# Fitting an antibody to a toxin's charged and hydrophobic surface

The site on this toxin posed a mixed chemical problem. Acidic, basic and neutral polar side chains crowded along one helix, with hydrophobic patches nearby. An antibody covering such a surface has to match its shape while compensating polar groups for the water they lose.

Toxin sequence: MELCVNSYRLTKQAESEILDIFIYGVEQFGLRQAHFYKNEMKSCFQLLGDNPRMGRLAPAIGEGVRRHEHGSHIILYEIDGAGVLILTVVHGRSIRRLKL

Starting antibody Fv: VH: QVQLVESGGGVVRPGRSLRLSCAASGFAFFLTRMNWVRQAPGKGLEWVAYIIVFDGSTYYRDSVKGRFTISRDDSKNTLYLQMNSLRTEDTAVYYCARINQGLDPGGEVISKTDVWGLGTTVTVSS VL: DIVMTQSPLSLSVTPGEPASISCRSSQSVVDIKGGNLLDWYLQKPGHSPQLLIYLASKRASGVPDRFSGSGSGTEYTLKISRVEAEDVGVYYCMQNLVSRETFGQGTKLEIK

Computed backbone of the complex, before any changes:
């Protein structure tokens, strides 16, 4: 009966970036493909939440910040007492696209 | 015109249930993050629950976790708060609020809780 | 959760005079890209809260320019350059860095 607690949380920056990615995906590839990519990203965040230390430390960006590559995006996150906090989701250095 | 209208408040005894509704209009509800925020008589504001757009995940303040359930129905543009096992400390005005999210051209986050409903009053007393 | 602490909790101001309200967070509310995710709200008597300032310093639509916000990190300030009678109410700061938003206790502004 205990509520399911996500092992990750999002900053407002990450939420806004993910929304932007989703809207772009709907416009370019349609709703079904945008949802597919969103679900893949959710699975990636869950994996990071379950394995918080799997990303490499990125001290040049910030103390305790870790990075993980997923497709054409780089996920930056940190670990706190509640689990993983997703700080931002950035496209590498090329044009942002959903992988469909 | 952007509008949020709460309903479902009332006077109940401890241990009972209420279901709050928030009818939204004038914006793309399915793309919009929604919160419930409450204010006890003579007290400050506190968030109660939220549901995020990305994955539909729900989050609760500790004092309501396990008793309250936030949900949304995008086909009806409606946000809900199911409140079970109500306690006297749950007495408050409950506000529905939208968070207008996005990025500016420079990539900086825009996140504004810019529209609030008028609130619906929940009173829990014996 | 990030604790937000306002001071003063009550403020009495002569019309036309300035007012200043401070807000301190228990940890930085600056995001990874440098944004100060701190908002200010006014709740006028008998009304719902309304957004005044977002990103620490940006005025919301329709907010007069006598309202200004500043600060960074853990220390933030709302200033009203010339208080008017319509500014009466309770002012709240809120951290907007993480989805579990938290409010300060509120500052009641009254006219002398």
């Amino acid at each position: 009966m205990e509520l399911c607690v996500n092992s990750y949380r999002l900053t407002k920056q990450a939420e806004s970036e993910i929304l932007d990615i989703f809207i772009y995906g709907v416009e370019q590839f349609g709703l079904r493909q945008a949802h597919f990519y969103k679900n893949e990203m959710k699975s990636c965040f869950q994996l990071l939440g379950d394995n918080p230390r799997m990303g490499r430390l990125a001290p040049a960006i910030g103390e305790g910040v870790r990075r993980h590559e997923h497709g054409s995006h780089i996920i930056l996150y940190e670990i706190d007492g509640a689990g993983v906090l997703i700080l931002t989701v950035v496209h590498g250095r090329s044009i942002r696209r959903l992988k469909l | 015109q952007v509008q949020l209208v709460e309903s479902g408040g009332g006077v109940v005894r401890p241990g009972r249930s209420l279901r709050l509704s928030c009818a939204a209009s004038g914006f793309a509800f399915f793309l919009t993050r929604m919160n419930w925020v409450r204010q006890a008589p003579g007290k400050g504001l506190e968030w109660v629950a939220y549901i995020i757009v990305f994955d539909g995940s729900t989050y609760y303040r500790d004092s309501v976790k396990g008793r309250f359930t936030i949900s949304r129905d995008d086909s009806k543009n409606t946000l809900y708060l199911q409140m079970n096992s109500l306690r006297t400390e749950d007495t408050a005005v409950y506000y529905c609020a939208r968070i207008n999210q996005g990025l500016d051209p420079g990539g900086e986050v825009i996140s504004k809780t810019d529209v609030w409903g008028l609130g619906t009053t929940v009173t829990v007393s014996s | 959760d990030i604790v937000m602490t306002q001071s003063p909790l009550s403020l009495s101001v002569t019309p036309g005079e300035p007012a200043s309200i401070s807000c301190r967070s228990s940890q930085s509310v600056v995001d990874i890209k440098g944004g100060n995710l701190l908002d200010w709200y006014l709740q006028k008597p008998g009304h719902s809260p309304q957004l005044l300032i977002y990103l620490a310093s940006k005025r919301a639509s329709g907010v007069p320019d006598r309202f200004s916000g500043s600060g960074s990190g853990t220390e933030y300030t709302l200033k009203i350059s010339r208080v008017e009678a319509e500014d009466v109410g309770v002012y709240y700061c809120m951290q907007n860095l993480v989805s579990r938003e938290t409010f300060g206790q509120g500052t009641k502004l009254e006219i002398k």

All structures and binding outcomes here were computed, and none came from an assay. Numbering is sequential along each chain, not by an antibody scheme. Antibody residues are marked heavy or light, and all others belong to the toxin. Each round mutated the template, meaning the best design so far, which was replaced only when a variant ranked higher.

## Round 1: heavy L31E/F54M/Q101N

Relative to the template, heavy L31E/F54M/Q101N made the antibody a poorer predicted binder. In CDR-H2, heavy F54 had nestled among toxin L10, I18, K38, M41, K42 and F45. Methionine kept the backbone hydrogen bond to K38 but otherwise lay against F22. Heavy E31 only grazed L19, and heavy N101 still bonded to E15. Lost aromatic packing was a plausible cause, though not an isolated one.

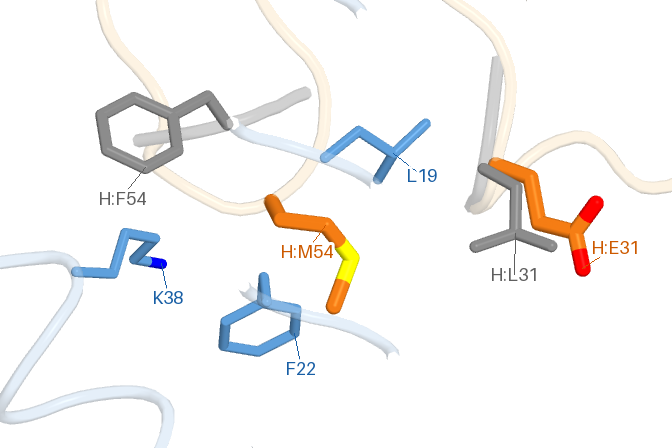
Heavy F54M and L31E near toxin L19, F22 and K38, with the old antibody overlaid on the new pose, old side chains gray, new ones orange and toxin residues blue. Here and below, any dashes link polar atoms that lie close in one sampled model; the discussion ignores those that don't recur across predictions.

## Round 2: heavy F54L/S57D/S111I

Heavy F54L/S57D/S111I was evaluated for its effect on binding, and the prediction was unfavorable. The pose shifted, and heavy L54 met toxin L19 and F22 instead of filling the phenylalanine's pocket. Heavy D57 exchanged a hydrogen bond to N6 for a salt bridge with K42, while heavy I111 stayed against K12. Hydrophobicity alone seemed insufficient to replace the ring, although the other mutations may have contributed.

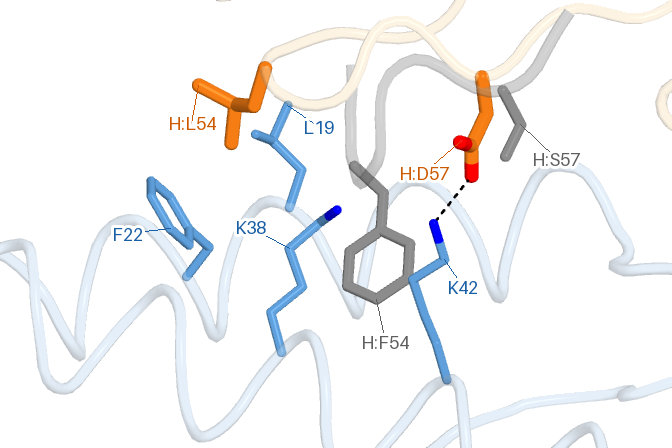
Heavy F54L and S57D near toxin L19, F22, K38 and K42, with the old antibody overlaid on the new pose.

## Round 3: light K33L

In silico, the light K33L variant's affinity was on par with the template's. This CDR-L1 lysine had touched toxin Q13 and formed a salt bridge with E17, whereas leucine leaned on L98. The bridge appeared replaceable, as exposed ion pairs often are. The template stayed unchanged.

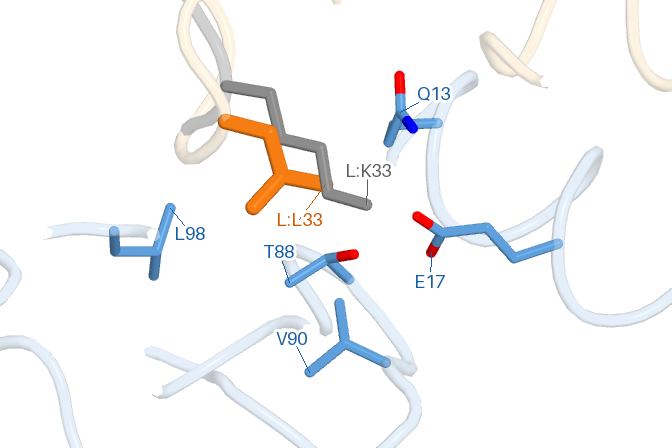
Light K33L near toxin Q13, E17 and L98.

## Round 4: light K33S/S99V

The light K33S/S99V variant was expected to bind more weakly than the template. Light S33 gave up the E17 salt bridge and hydrogen-bonded to Q13. In CDR-L3, light S99 had bonded to E15 and the L10 backbone, which valine's side chain cannot do. Losing that hydroxyl may have been costly, though several CDR-H3 backbone bonds also disappeared.

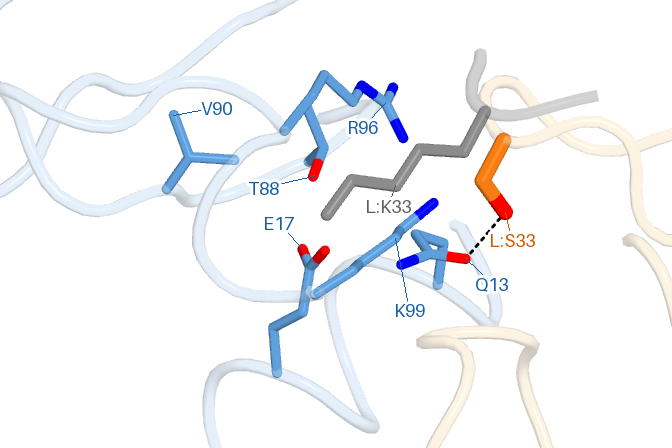
Light K33S near toxin Q13 and E17.

## Round 5: heavy V109Q

With heavy V109Q, binding was predicted to be poorer. The CDR-H3 valine had rested against toxin K12 and Q13, with a backbone bond to Q13. Glutamine reached along the helix to bond with S16 and D20, while heavy L103 lost contact with S16 and E17. The new hydrogen bonds apparently did not repay the disturbed fit.

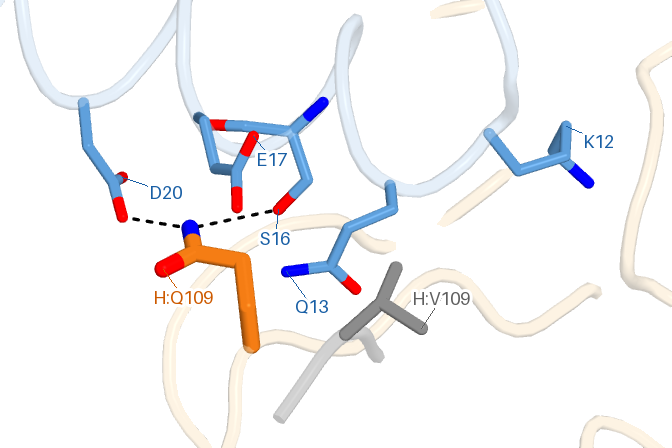
Heavy V109Q near toxin K12, Q13, S16, E17 and D20.

## Round 6: light K33S/G35N

Set against the template, light K33S/G35N was a stronger predicted binder, and both mutations were carried forward. Light S33 again bonded to Q13, while light N35, like the glycine before it, made no stable toxin contact. Nearby, light D31 gained contact with Q13 and light I32 with V65. Replacing a flexible glycine may have settled CDR-L1, but neither mutation was tested alone.

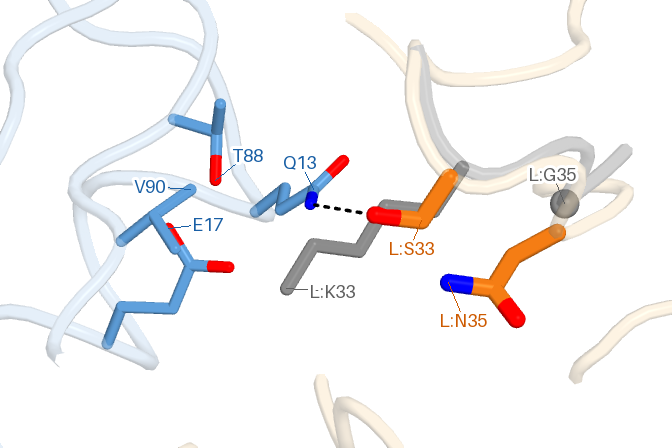
Light K33S and G35N with toxin Q13, E17, T88 and V90.

## Round 7: heavy L103W

Relative to the template, heavy L103W made the antibody a far poorer predicted binder. The CDR-H3 leucine had lain against toxin E17 and D20. Tryptophan still touched E17 and hydrogen-bonded to D20, while light D31 lost its Q13 contact. These changes hardly explained so large a decline, though the bulky ring may have fitted badly.

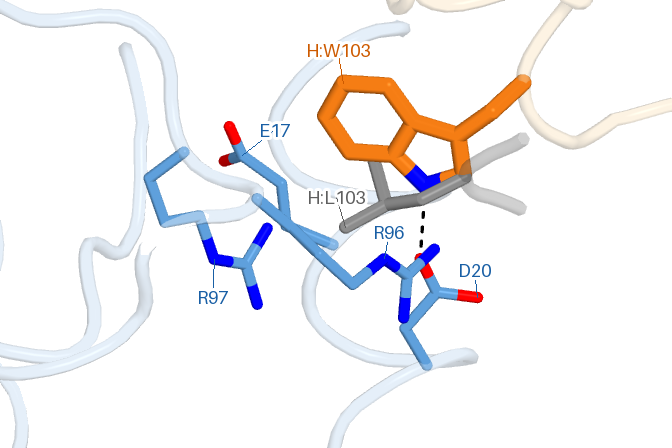
Heavy L103W near toxin E17, D20, R96 and R97.

## Round 8: heavy V109E

Heavy V109E was evaluated next, and the computed effect on binding was strongly unfavorable. Valine's contact with Q13 gave way to contacts with S16 and E17, placing the new carboxylate near toxin D20. Since glutamine had also fared poorly, a long polar side chain seemed unsuitable here, with charge repulsion probably adding a penalty.

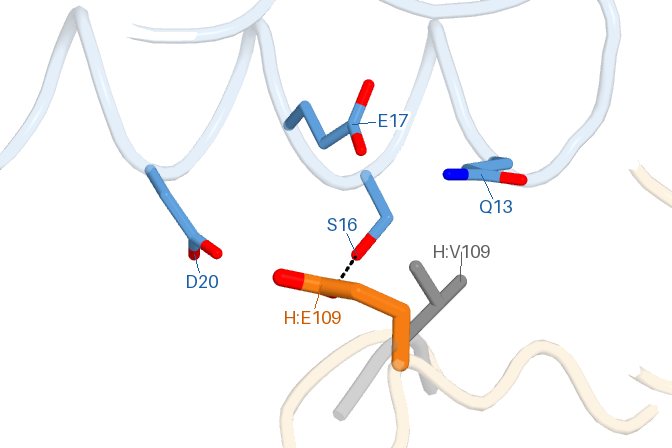
Heavy V109E near toxin Q13, S16, E17 and D20.

## Round 9: light I32T

In silico, the light I32T variant's affinity declined relative to the template's. This CDR-L1 isoleucine had occupied a largely hydrophobic patch formed by toxin I61, V65, L76, L87 and T88. Threonine left it and hydrogen-bonded to Q13, apparently a poor exchange for buried nonpolar surface.

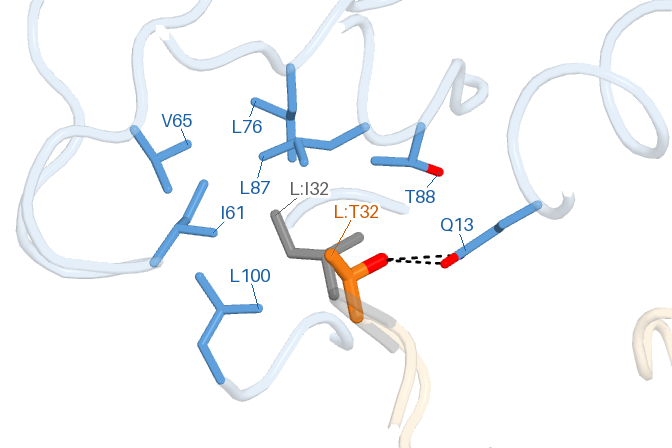
Light I32T with toxin Q13, I61, V65, L76, L87 and T88.

## Round 10: heavy F54L/L103W

The heavy F54L/L103W variant was expected to bind far more weakly than the template. It removed the ring from the pocket around toxin I18 and F45 and enlarged the residue beside E17 and D20. The complex could not be modelled reliably, so no new contacts could be interpreted.

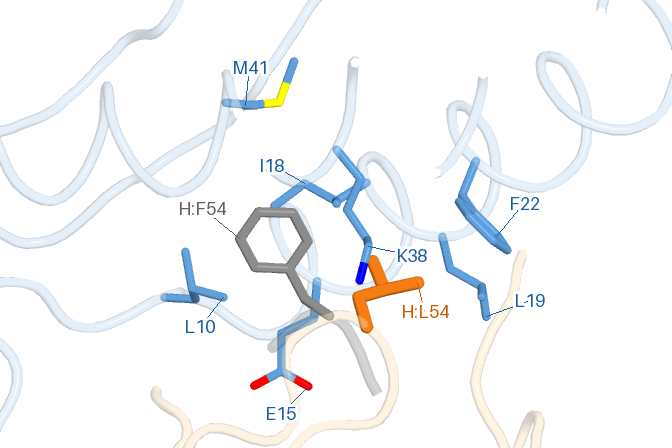
Heavy F54L with toxin L10, I18, F22 and K38 in an uncertain pose.

## Round 11: heavy L31M/Q101H and light D31S

With heavy L31M/Q101H and light D31S, binding was predicted to be poorer. In CDR-H1, heavy M31 touched I23 instead of L19 and F22. In CDR-H3, heavy H101 lay against S16, L19 and D20 but lacked glutamine's hydrogen bond to E15. Light S31 bonded to Q13, and heavy F54 lost contact with Y8 and L10. Any of the heavy-chain losses could have mattered.

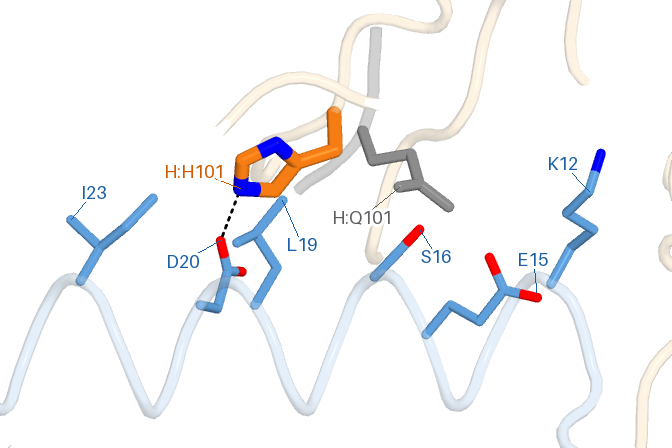
Heavy Q101H near toxin E15, S16, L19 and D20.

## Round 12: heavy Q101M/L103Y and light S33N

Set against the template, the variant with heavy Q101M/L103Y and light S33N was a much weaker predicted binder. Heavy M101 touched K12 and E15 without the E15 hydrogen bond, heavy Y103 kept contact with D20 but not E17, and light N33 lost serine's bond to Q13. Missing polar partners and aromatic bulk were both plausible causes.

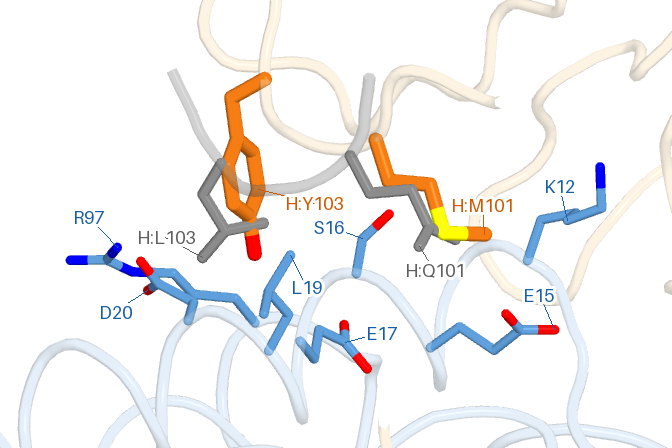
Heavy Q101M and L103Y near toxin K12, E15, E17 and D20.

## Round 13: heavy G102R/D104I

Relative to the template, heavy G102R/D104I made the antibody a far poorer predicted binder. Where glycine had only brushed S16, heavy R102 formed a salt bridge with D20. Heavy position 104 had no lasting toxin contact before or after, but heavy I110 lost its backbone bond to S16. The original glycine or aspartate may have supported the shape of CDR-H3.

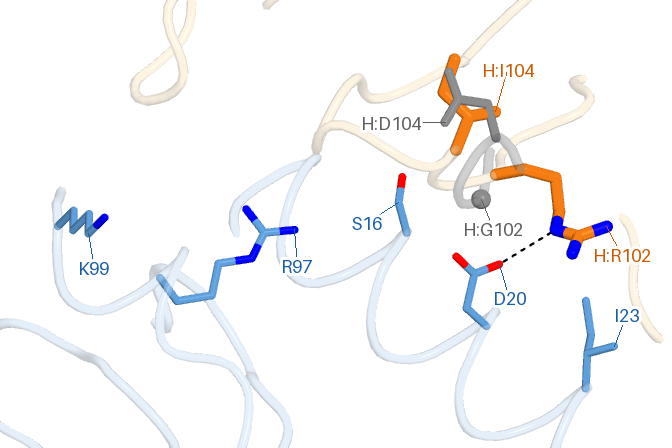
Heavy G102R and D104I with toxin S16, D20 and I23.

## Round 14: light D31S/L37F/E101D

Light D31S/L37F/E101D was evaluated for its effect on binding, and the prediction was favorable, so all three entered the template. Light F37 reached toxin K12 and Q13, which leucine had not engaged. Light S31 and N35 hydrogen-bonded to Q13, while light S33 and heavy V109 let go of it. The shorter light D101 preserved the K12 salt bridge. Together, the mutations seemed to enclose this part of the helix better.

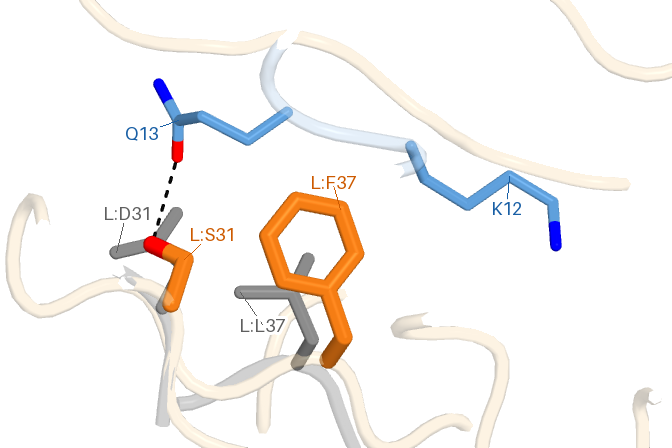
Light D31S and L37F near toxin K12 and Q13.

## Round 15: heavy I110T

In silico, the heavy I110T variant's affinity roughly matched the template's, and the mutation was not retained. Both residues bonded to toxin S16 through their backbone, which probably explained the tolerance for a different side chain at this CDR-H3 position.

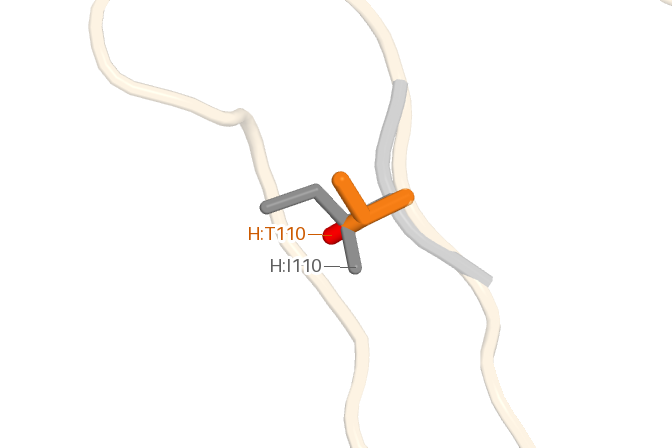
Heavy I110T, with no toxin residue close enough to be drawn.

## Round 16: heavy R33S

The heavy R33S variant was expected to bind more strongly than the template, and replaced it. The CDR-H1 arginine had formed a salt bridge with E15 but also sat near the positive toxin K12. Serine scarcely reached E15, while heavy Y50 gained contact with both residues and a hydrogen bond to E15. Relief of repulsion and crowding plausibly outweighed the lost bridge.

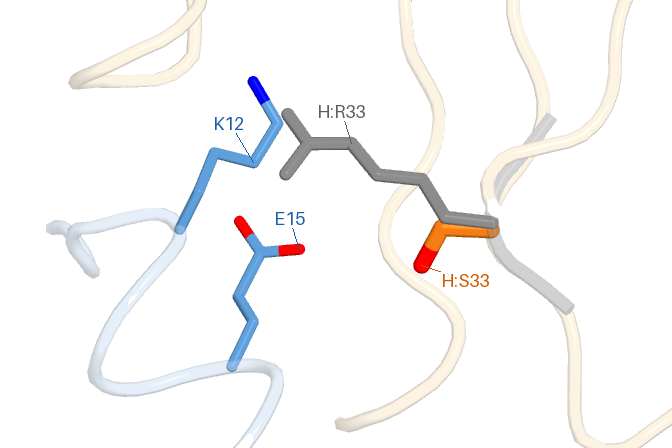
Heavy R33S near toxin K12 and E15.

## The resulting design

The best design combined heavy R33S with light D31S/K33S/G35N/L37F/E101D. It was predicted to bind far better than the start, with a confidently modelled interface.

Final sequence: VH: QVQLVESGGGVVRPGRSLRLSCAASGFAFFLTSMNWVRQAPGKGLEWVAYIIVFDGSTYYRDSVKGRFTISRDDSKNTLYLQMNSLRTEDTAVYYCARINQGLDPGGEVISKTDVWGLGTTVTVSS VL: DIVMTQSPLSLSVTPGEPASISCRSSQSVVSISGNNFLDWYLQKPGHSPQLLIYLASKRASGVPDRFSGSGSGTEYTLKISRVEAEDVGVYYCMQNLVSRDTFGQGTKLEIK

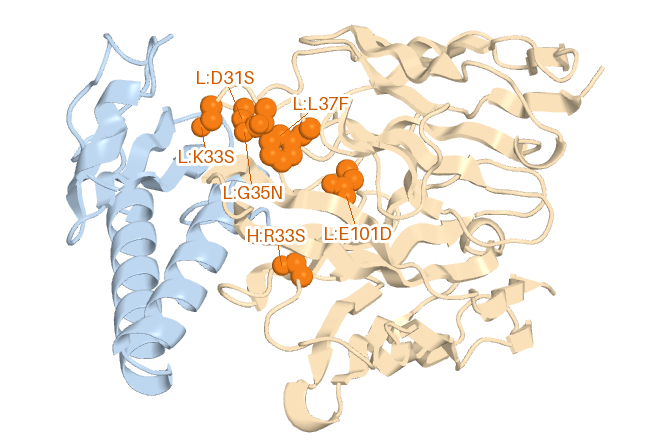
The whole final complex, with the toxin pale blue, the antibody pale orange and side chains that differ from the start as orange spheres.

## What this toxin wants from a binder

The predictions favored hydrophobic anchors on both chains: aromatic heavy F54 among toxin L10, I18 and F45, and aliphatic light I32 against I61, V65 and L87.

Along the helix, they favored an acid at light 101 for toxin K12, a ring at light 37 over K12 and Q13, and small polar residues at light 31 and 35 for Q13, although these arrived in groups. Toxin E15 was best served by neutral hydrogen-bond donors, heavy Y50 and Q101, with a small uncharged residue at heavy 33.

The predictions disfavored bulky aromatics at heavy 103, long polar or acidic residues at heavy 109, and arginine beside toxin K12. Combinations that replaced heavy F54, Q101 or G102, or light S99, also fared worse. Overall, preserved packing and compatible neighboring charges were better guides to predicted binding than an added salt bridge or hydrogen bond.